Client: How does a nanobody grip a surface where greasy side chains, which favor burial, sit beside charged ones that need water or a polar partner? My target is RNA polymerase subunit sigma-70 from Haloferax, possibly just one domain of it.

Target: MDSNIITEVYALPERLGLPYAFTRIDAVYIWTLGGYQVARNPDDYPIFVAVLESDVSSWQSFFEEYHIPSAFERQPETEVEGPLQVVLEPRPNLSTTTVEGHPVITLQETLEYARENSCHFGSAIPVLQEQYDATEE

Starting nanobody: QVQLQESGGGLVQAGGSLRLSCKASGITVSDVITTWYRQAPGKERELVALIFSNGYTSTVDSVKGRFTISRDNVQNTVYLEMNNLKPEDTAVYYCNAFNALLKEDYWGQGTQVTVSS

Structure prediction before any mutation:
């Protein structure tokens, strides 16, 4: 039901102008062009963003300004006001690509994530693998 | 042409109330994030409250319980209802609309709110 708000929150990181990439569940969603069903609730919707370690405080301040809860790990629904939270994943460097206008972690990393979480993403693995095989040439 | 026109500002005594309006044309308020900012003399512009396209709202702690953001889709207008006003609320209040699909911001020209003791 809240597709517009999710689209809006996906657009917010660009406003800060610092390097970032969508990761985890969001990377699977983006690489599958939104065609893969992702088990997230409209009332409990974490969004995962990889950022540089040197920029963490800037990202925390940015999301605080928008009053979107952010943390380094997904918080329980009872600890988060509203349906959305951002999970910041600090990294010493970012390897990213762009899919449909969204900076996202690499397809290789996305595929590795999906395999490590195959109980949730088993049906996405063949789609991701096919894309990976096509770009290996 | 996107235009945002703020209105409803003025001079009010401490403890009083005002309702600011941000009337939009060229966009639909239910398709954008609308944010109220304020800027006091010599200070940085600060976010006060926002409303997402789906109606979800957020308000900064310093005004929570006193200010309420709301939207009228028929009038294509976003409101900021300000109660129990304090002298520190004195500022120019700006309306911002953010179109997430186009990644574009639109700003109004602001409306002055002055709270006297």
């Amino acid at each position: 039901m809240d597709s517009n708000i999710i689209t809006e929150v996906y657009a917010l990181p660009e406003r800060l102008g610092l390097p970032y990439a969508f990761t985890r569940i969001d990377a699977v969603y983006i690489w599958t062009l939104g065609g893969y069903q992702v088990a997230r609730n409209p009332d409990d919707y974490p969004i995962f963003v990889a950022v540089l370690e040197s920029d963490v405080s800037s990202w925390q301040s940015f999301f605080e300004e928008y009053h979107i809860p952010s943390a380094f790990e997904r918080q329980p629904e009872t600890e988060v006001e509203g349906p959305l939270q951002v999970v910041l994943e600090p990294r010493p460097n970012l390897s990213t690509t762009t899919v449909e206008g969204h900076p996202v972690i690499t397809l290789q990393e996305t595929l590795e994530y999906a395999r490590e979480n195959s109980c949730h993403f088993g049906s996405a693995i063949p789609v991701l693998q096919e894309q990976y095989d096509a770009t290996e040439e | 042409q996107v235009q945002l026109q703020e209105s409803g500002g003025g001079l009010v005594q401490a403890g009083g109330s005002l309702r600011l309006s941000c009337k939009a044309s060229g966009i639909t308020v239910s398709d954008v994030i609308t944010t109220w900012y304020r800027q006091a003399p010599g200070k940085e512009r600060e976010l006060v409250a926002l409303i997402f396209s789906n109606g979800y709202t957020s308000t900064v702690d310093s005004v929570k319980g006193r200010f309420t953001i709301s939207r009228d889709n028929v009038q294509n207008t976003v409101y900021l209802e300000m109660n129990n006003l304090k002298p520190e609320d004195t500022a120019v209040y700006y309306c911002n609309a953010f179109n997430a699909l186009l990644k574009e911001d639109y700003w109004g020209q602001g409306t002055q709110v002055t709270v006297s003791s």

Consultant: It has to match both shape and polarity. All structures and binding effects here are computed, and would take experiments to confirm. Each variant is compared with the best design so far, the template.

Client: What about N96W/A100L in the binder's CDR3? N96 grazes target R15, and A100 rests against target T7 and E8.

Consultant: This is predicted to be very damaging, so the template stays. No reliable bound arrangement emerges. Both substitutions add bulk and may crowd the target helix, but either could be responsible.

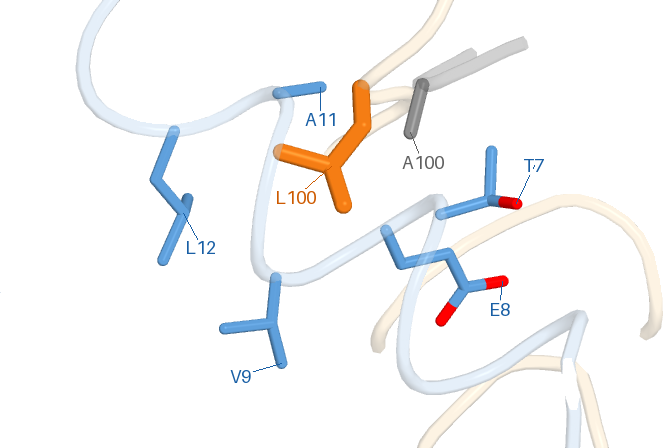
A100L is shown by target T7, E8, A11 and L12, with the old side chain gray, the new one orange and target residues blue. Only one of the repeated predictions is pictured each time, with dashes for its possible hydrogen bonds; only those that persist from model to model count as bonds in the text.

Client: And F52W/L101T? F52 in CDR2 touches target I5, E8, L12 and I68, while L101 in CDR3 touches target T7.

Consultant: It ranks higher and becomes the template. W52 keeps those contacts and adds target V9 and P83, while T101 only brushes T7. Binder Y56 gains a hydrogen bond to the target's G82 backbone. The larger ring plausibly fills this mostly hydrophobic patch better, though its effect isn't isolated.

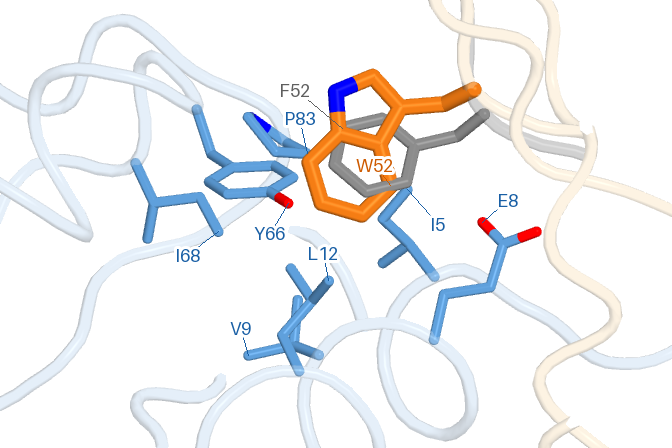
F52W is shown with target I5, E8, V9, L12, I68 and P83.

Client: What does I33L do alone? This CDR1 isoleucine lies against target E8.

Consultant: It is expected to enhance affinity and is carried forward. L33 makes a backbone hydrogen bond with E8, although binder L47 loses target E65. Moving the side chain's branch outward may let the main chain settle closer.

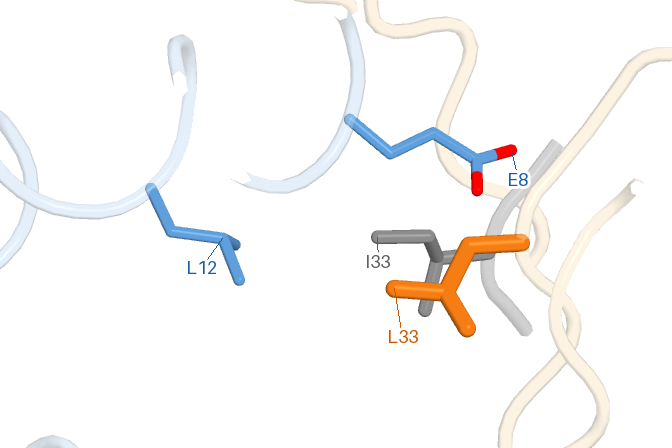
I33L is shown beside target E8 and L12.

Client: Take D31S/W52K/S58A. D31 in CDR1 skims target N4 and E8, W52 covers the hydrophobic patch, and S58 in CDR2 hydrogen-bonds to target H67.

Consultant: It ranks far lower and is dropped, with no dependable model of the complex. Lysine probably puts charge where a ring fits better, and alanine cannot make serine's side-chain hydrogen bond.

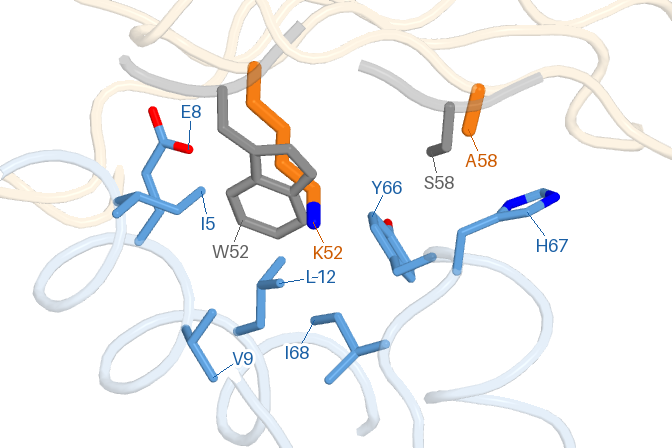
W52K and S58A are shown with target I5, V9, L12, H67 and I68.

Client: How about L33F/Y56W/F98W? L33 bonds to target E8, Y56 in CDR2 contacts target G82 and P83, and F98 in CDR3 meets target A11 and R15.

Consultant: This is predicted to strengthen binding, and all three enter the template. F33 adds target Y66, and W98 adds target L12. W56 gives up the G82 hydrogen bond but spans target I5, P42, Y45 and P83. Binder W52 trades L12 and P83 for target L84. Framework K64 forms a salt bridge with target E81, though binder D61 also nears that like charge. Broader aromatic coverage is a likely reason for the gain.

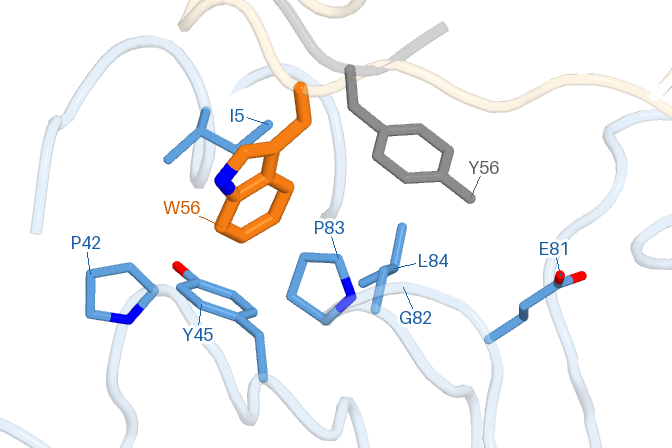
Y56W is shown with target I5, P42, Y45, G82 and P83.

Client: And N54G/A100P? N54 in CDR2 touches target I5, and A100 still meets target T7 and E8.

Consultant: It is predicted to bind much worse. G54 loses I5 and P100 loses T7. Binder W56 also leaves target P42 and Y45, and binder L47 leaves target Y66. Glycine loosens a backbone while proline restricts it, so the loops may change shape.

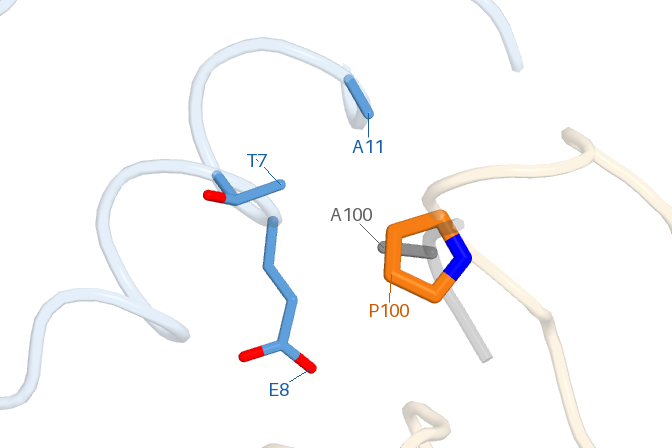
A100P is shown by target T7, E8 and A11.

Client: What of F33L/L102T/K103R? F33 contacts target E8 and Y66. In CDR3, L102 has no lasting contact, and K103 forms a salt bridge with target E14.

Consultant: It is predicted to be tolerated, ranking about level, so the template stays. L33 loses Y66, T102 remains unengaged, and R103 keeps the bridge while touching target A11. Small gains and losses may cancel.

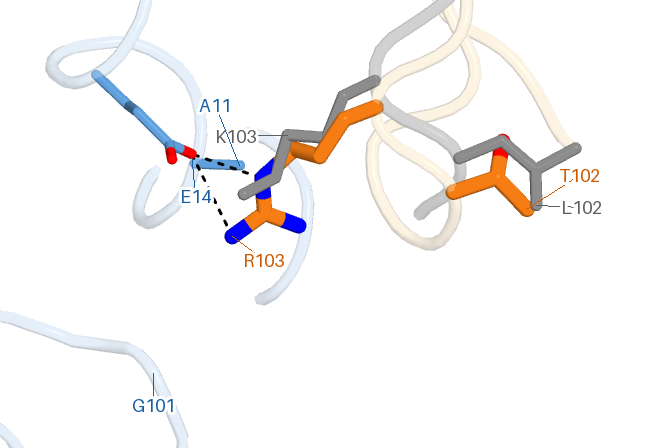
K103R and L102T are shown with target A11, E14 and G101.

Client: And T28A/N99D/K103R? Neither T28 in CDR1 nor N99 in CDR3 steadily touches the target, while K103 pairs with target E14.

Consultant: Predicted binding is essentially unchanged, and the variant isn't kept. A28 and D99 find no steady partners, R103 preserves the bridge, and binder D31 gains a hydrogen bond to target N4. Either positive side chain seems to suit E14.

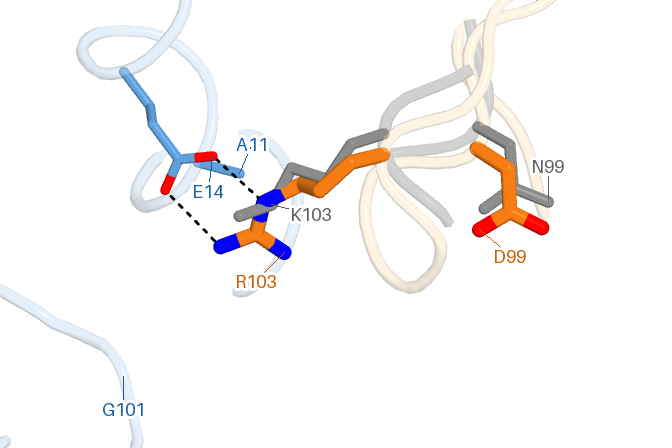
K103R and N99D are shown with target A11, E14 and G101.

Client: Consider L50Y/N54F/D105G. L50 in CDR2 leans on target Y66, N54 touches target I5, and D105 in CDR3 forms a salt bridge with target R15.

Consultant: It is expected to reduce affinity sharply. Y50 adds a hydrogen bond to the Y66 backbone, and F54 reaches target E8 and V9, but the R15 bridge disappears. Binder W52 also loses target I5 and I68. The new contacts probably cannot repay a lost charge pair and disturbed packing.

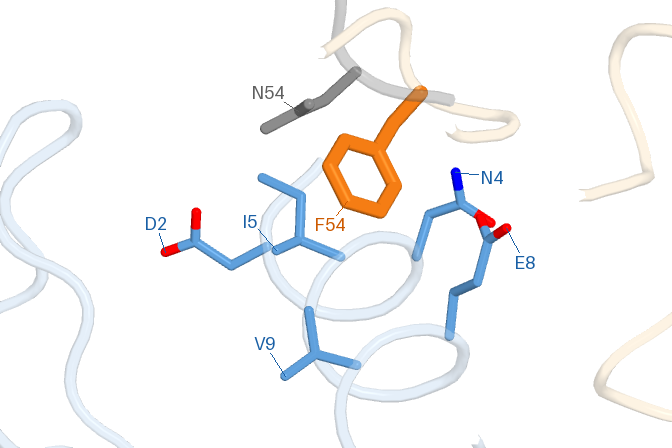
N54F is shown with target D2, N4, I5, E8 and V9.

Client: What happens with W56F/W98F? W56 covers target I5, P42, Y45 and P83, and W98 covers target A11, L12 and R15.

Consultant: The variant ranks lower. F56 reaches only target G82 and P83, F98 loses L12, and the bridge from binder K64 to target E81 goes. Since binder F33 remains, this suggests that one or both tryptophans contribute through their greater reach.

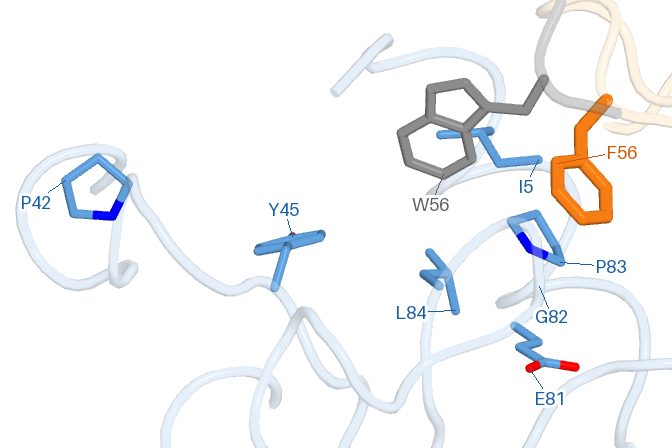
W56F is shown with target I5, P42, Y45, G82 and P83.

Client: And F33L/W52F/W98F? F33 meets target E8 and Y66, W52 meets target I5, E8, V9, I68 and L84, and W98 sits as before.

Consultant: This is predicted to weaken binding. F52 retains just I5 and L84, L33 loses Y66, and F98 loses target L12. Binder K103 also parts from target E14. Smaller side chains seem to leave the helix less well covered.

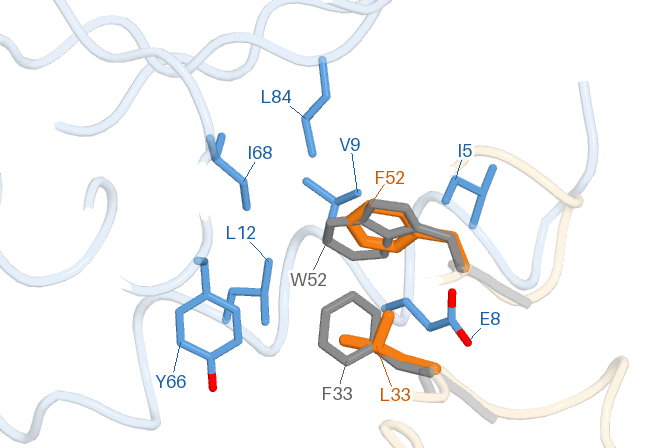
W52F and F33L are shown with target I5, E8, V9, Y66, I68 and L84.

Client: How does F33I/L50D/A100S fare? F33 and L50 share target Y66, F33 also bonds to target E8, and A100 touches target T7 and E8.

Consultant: It ranks much lower. I33 touches E8 without the backbone bond, D50 hardly reaches Y66, and S100 loses T7. Binder W56 slips off target P42 and Y45. A carboxylate is costly to bury against an aromatic ring, which may be part of the penalty.

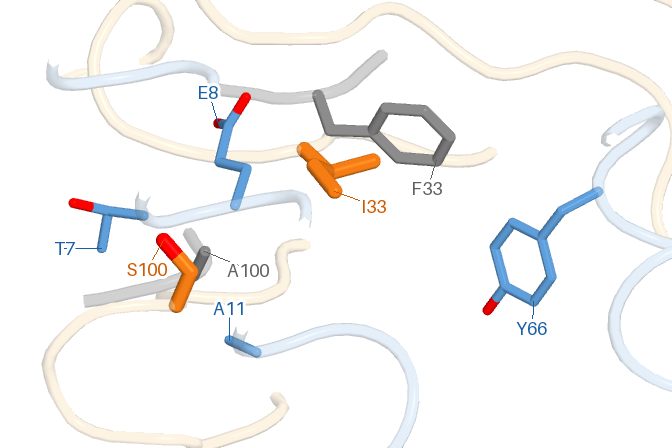
A100S and F33I are shown with target T7, E8, A11 and Y66.

Client: What about T28A by itself? That threonine has no persistent target contact.

Consultant: It is predicted to bind worse, so the template stays. Alanine has none either, and the contacts don't explain the result.

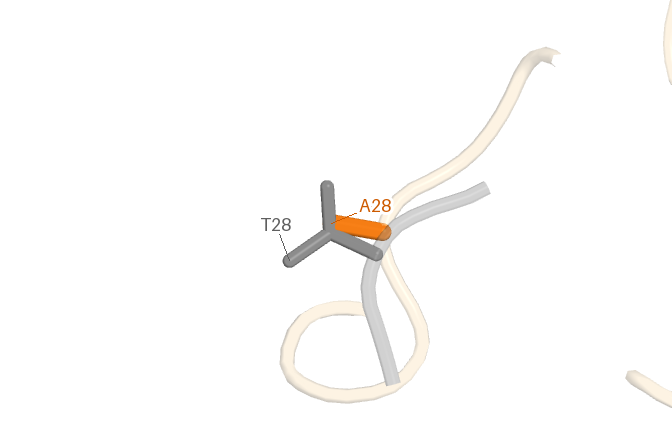
T28A is shown with no target residue close enough to draw.

Client: And T28A/F33L/K103R? T28 is off the interface, F33 contacts target E8 and Y66, and K103 pairs with target E14.

Consultant: The combination is predicted to be advantageous and becomes the template. L33 keeps both the E8 bond and Y66 here, and R103 keeps the bridge. Binder W56 adds target L84, and binder W98 adds target E8. Each substitution has appeared without a gain in other company or alone, so a subtle joint adjustment is possible, but the cause is unclear.

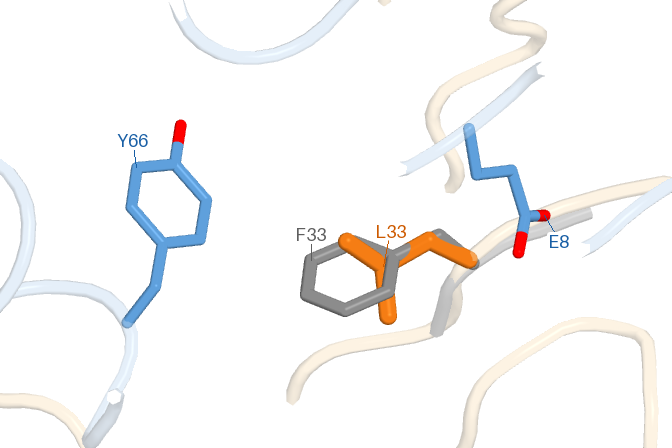
F33L is shown beside target E8 and Y66.

Client: What about W52Y/T59H/A100M? W52 fills the patch around target I5 and V9, T59 in CDR2 grazes target H67, and A100 touches target T7 and E8.

Consultant: It is predicted to be severely damaging. The binder cannot be placed with confidence, so explanations are tentative: tyrosine offers less surface than tryptophan, and methionine may crowd the helix.

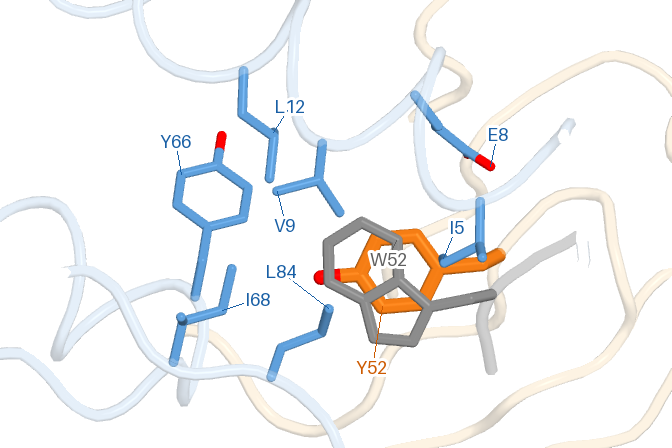
W52Y is shown with target I5, E8, V9, L12, I68 and L84.

Client: And S53Y/A100R/D105W? S53 in CDR2 hydrogen-bonds to target E8, A100 sits against target T7 and E8, and D105 pairs with target R15.

Consultant: It ranks far lower, with no trustworthy bound structure. Bulky replacements could disrupt the bonding around E8, and tryptophan cannot form the salt bridge.

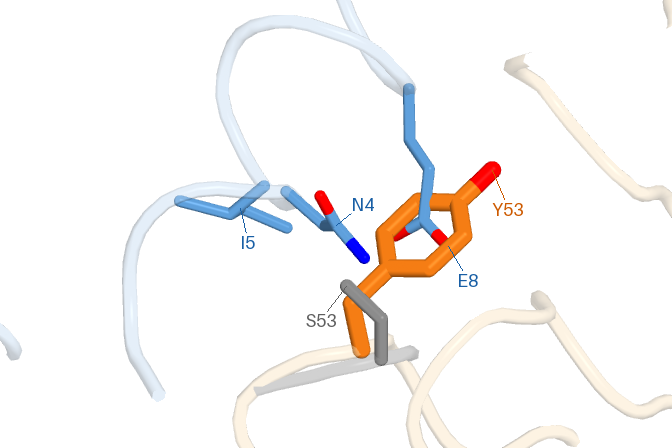
S53Y, laid onto the earlier design's pose, is shown with target N4, I5 and E8.

Client: Which design comes out best, and what does this target want?

Consultant: The best carries T28A/I33L/F52W/Y56W/F98W/L101T/K103R. It is predicted to bind far better than the start, with a confidently modelled interface.

Final nanobody: QVQLQESGGGLVQAGGSLRLSCKASGIAVSDVLTTWYRQAPGKERELVALIWSNGWTSTVDSVKGRFTISRDNVQNTVYLEMNNLKPEDTAVYYCNAWNATLREDYWGQGTQVTVSS

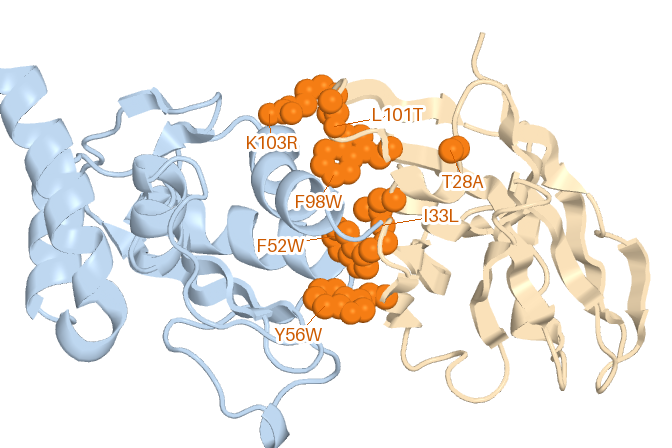
The whole final complex is shown with the target pale blue, the binder pale orange and side chains that differ from the start as orange spheres.

Consultant: The predictions favor broad aromatic side chains on the binder: W52 over target I5, V9 and I68, W56 toward target P42, Y45 and P83, and W98 along target A11, L12 and R15. Leucines at binder positions 33 and 50 suit target Y66.

They also favor partners for the polar groups. Binder L33 and S53 hydrogen-bond with target E8, and binder S58 with target H67. Binder R103, D105 and K64 pair with target E14, R15 and E81, respectively.

They argue against shrinking the tryptophans, putting charge at binder position 50 or 52, or removing D105. Binder position 100 is safest as alanine, since every variant replacing it ranks far lower. These warnings come from combined substitutions, so each position's share remains an inference.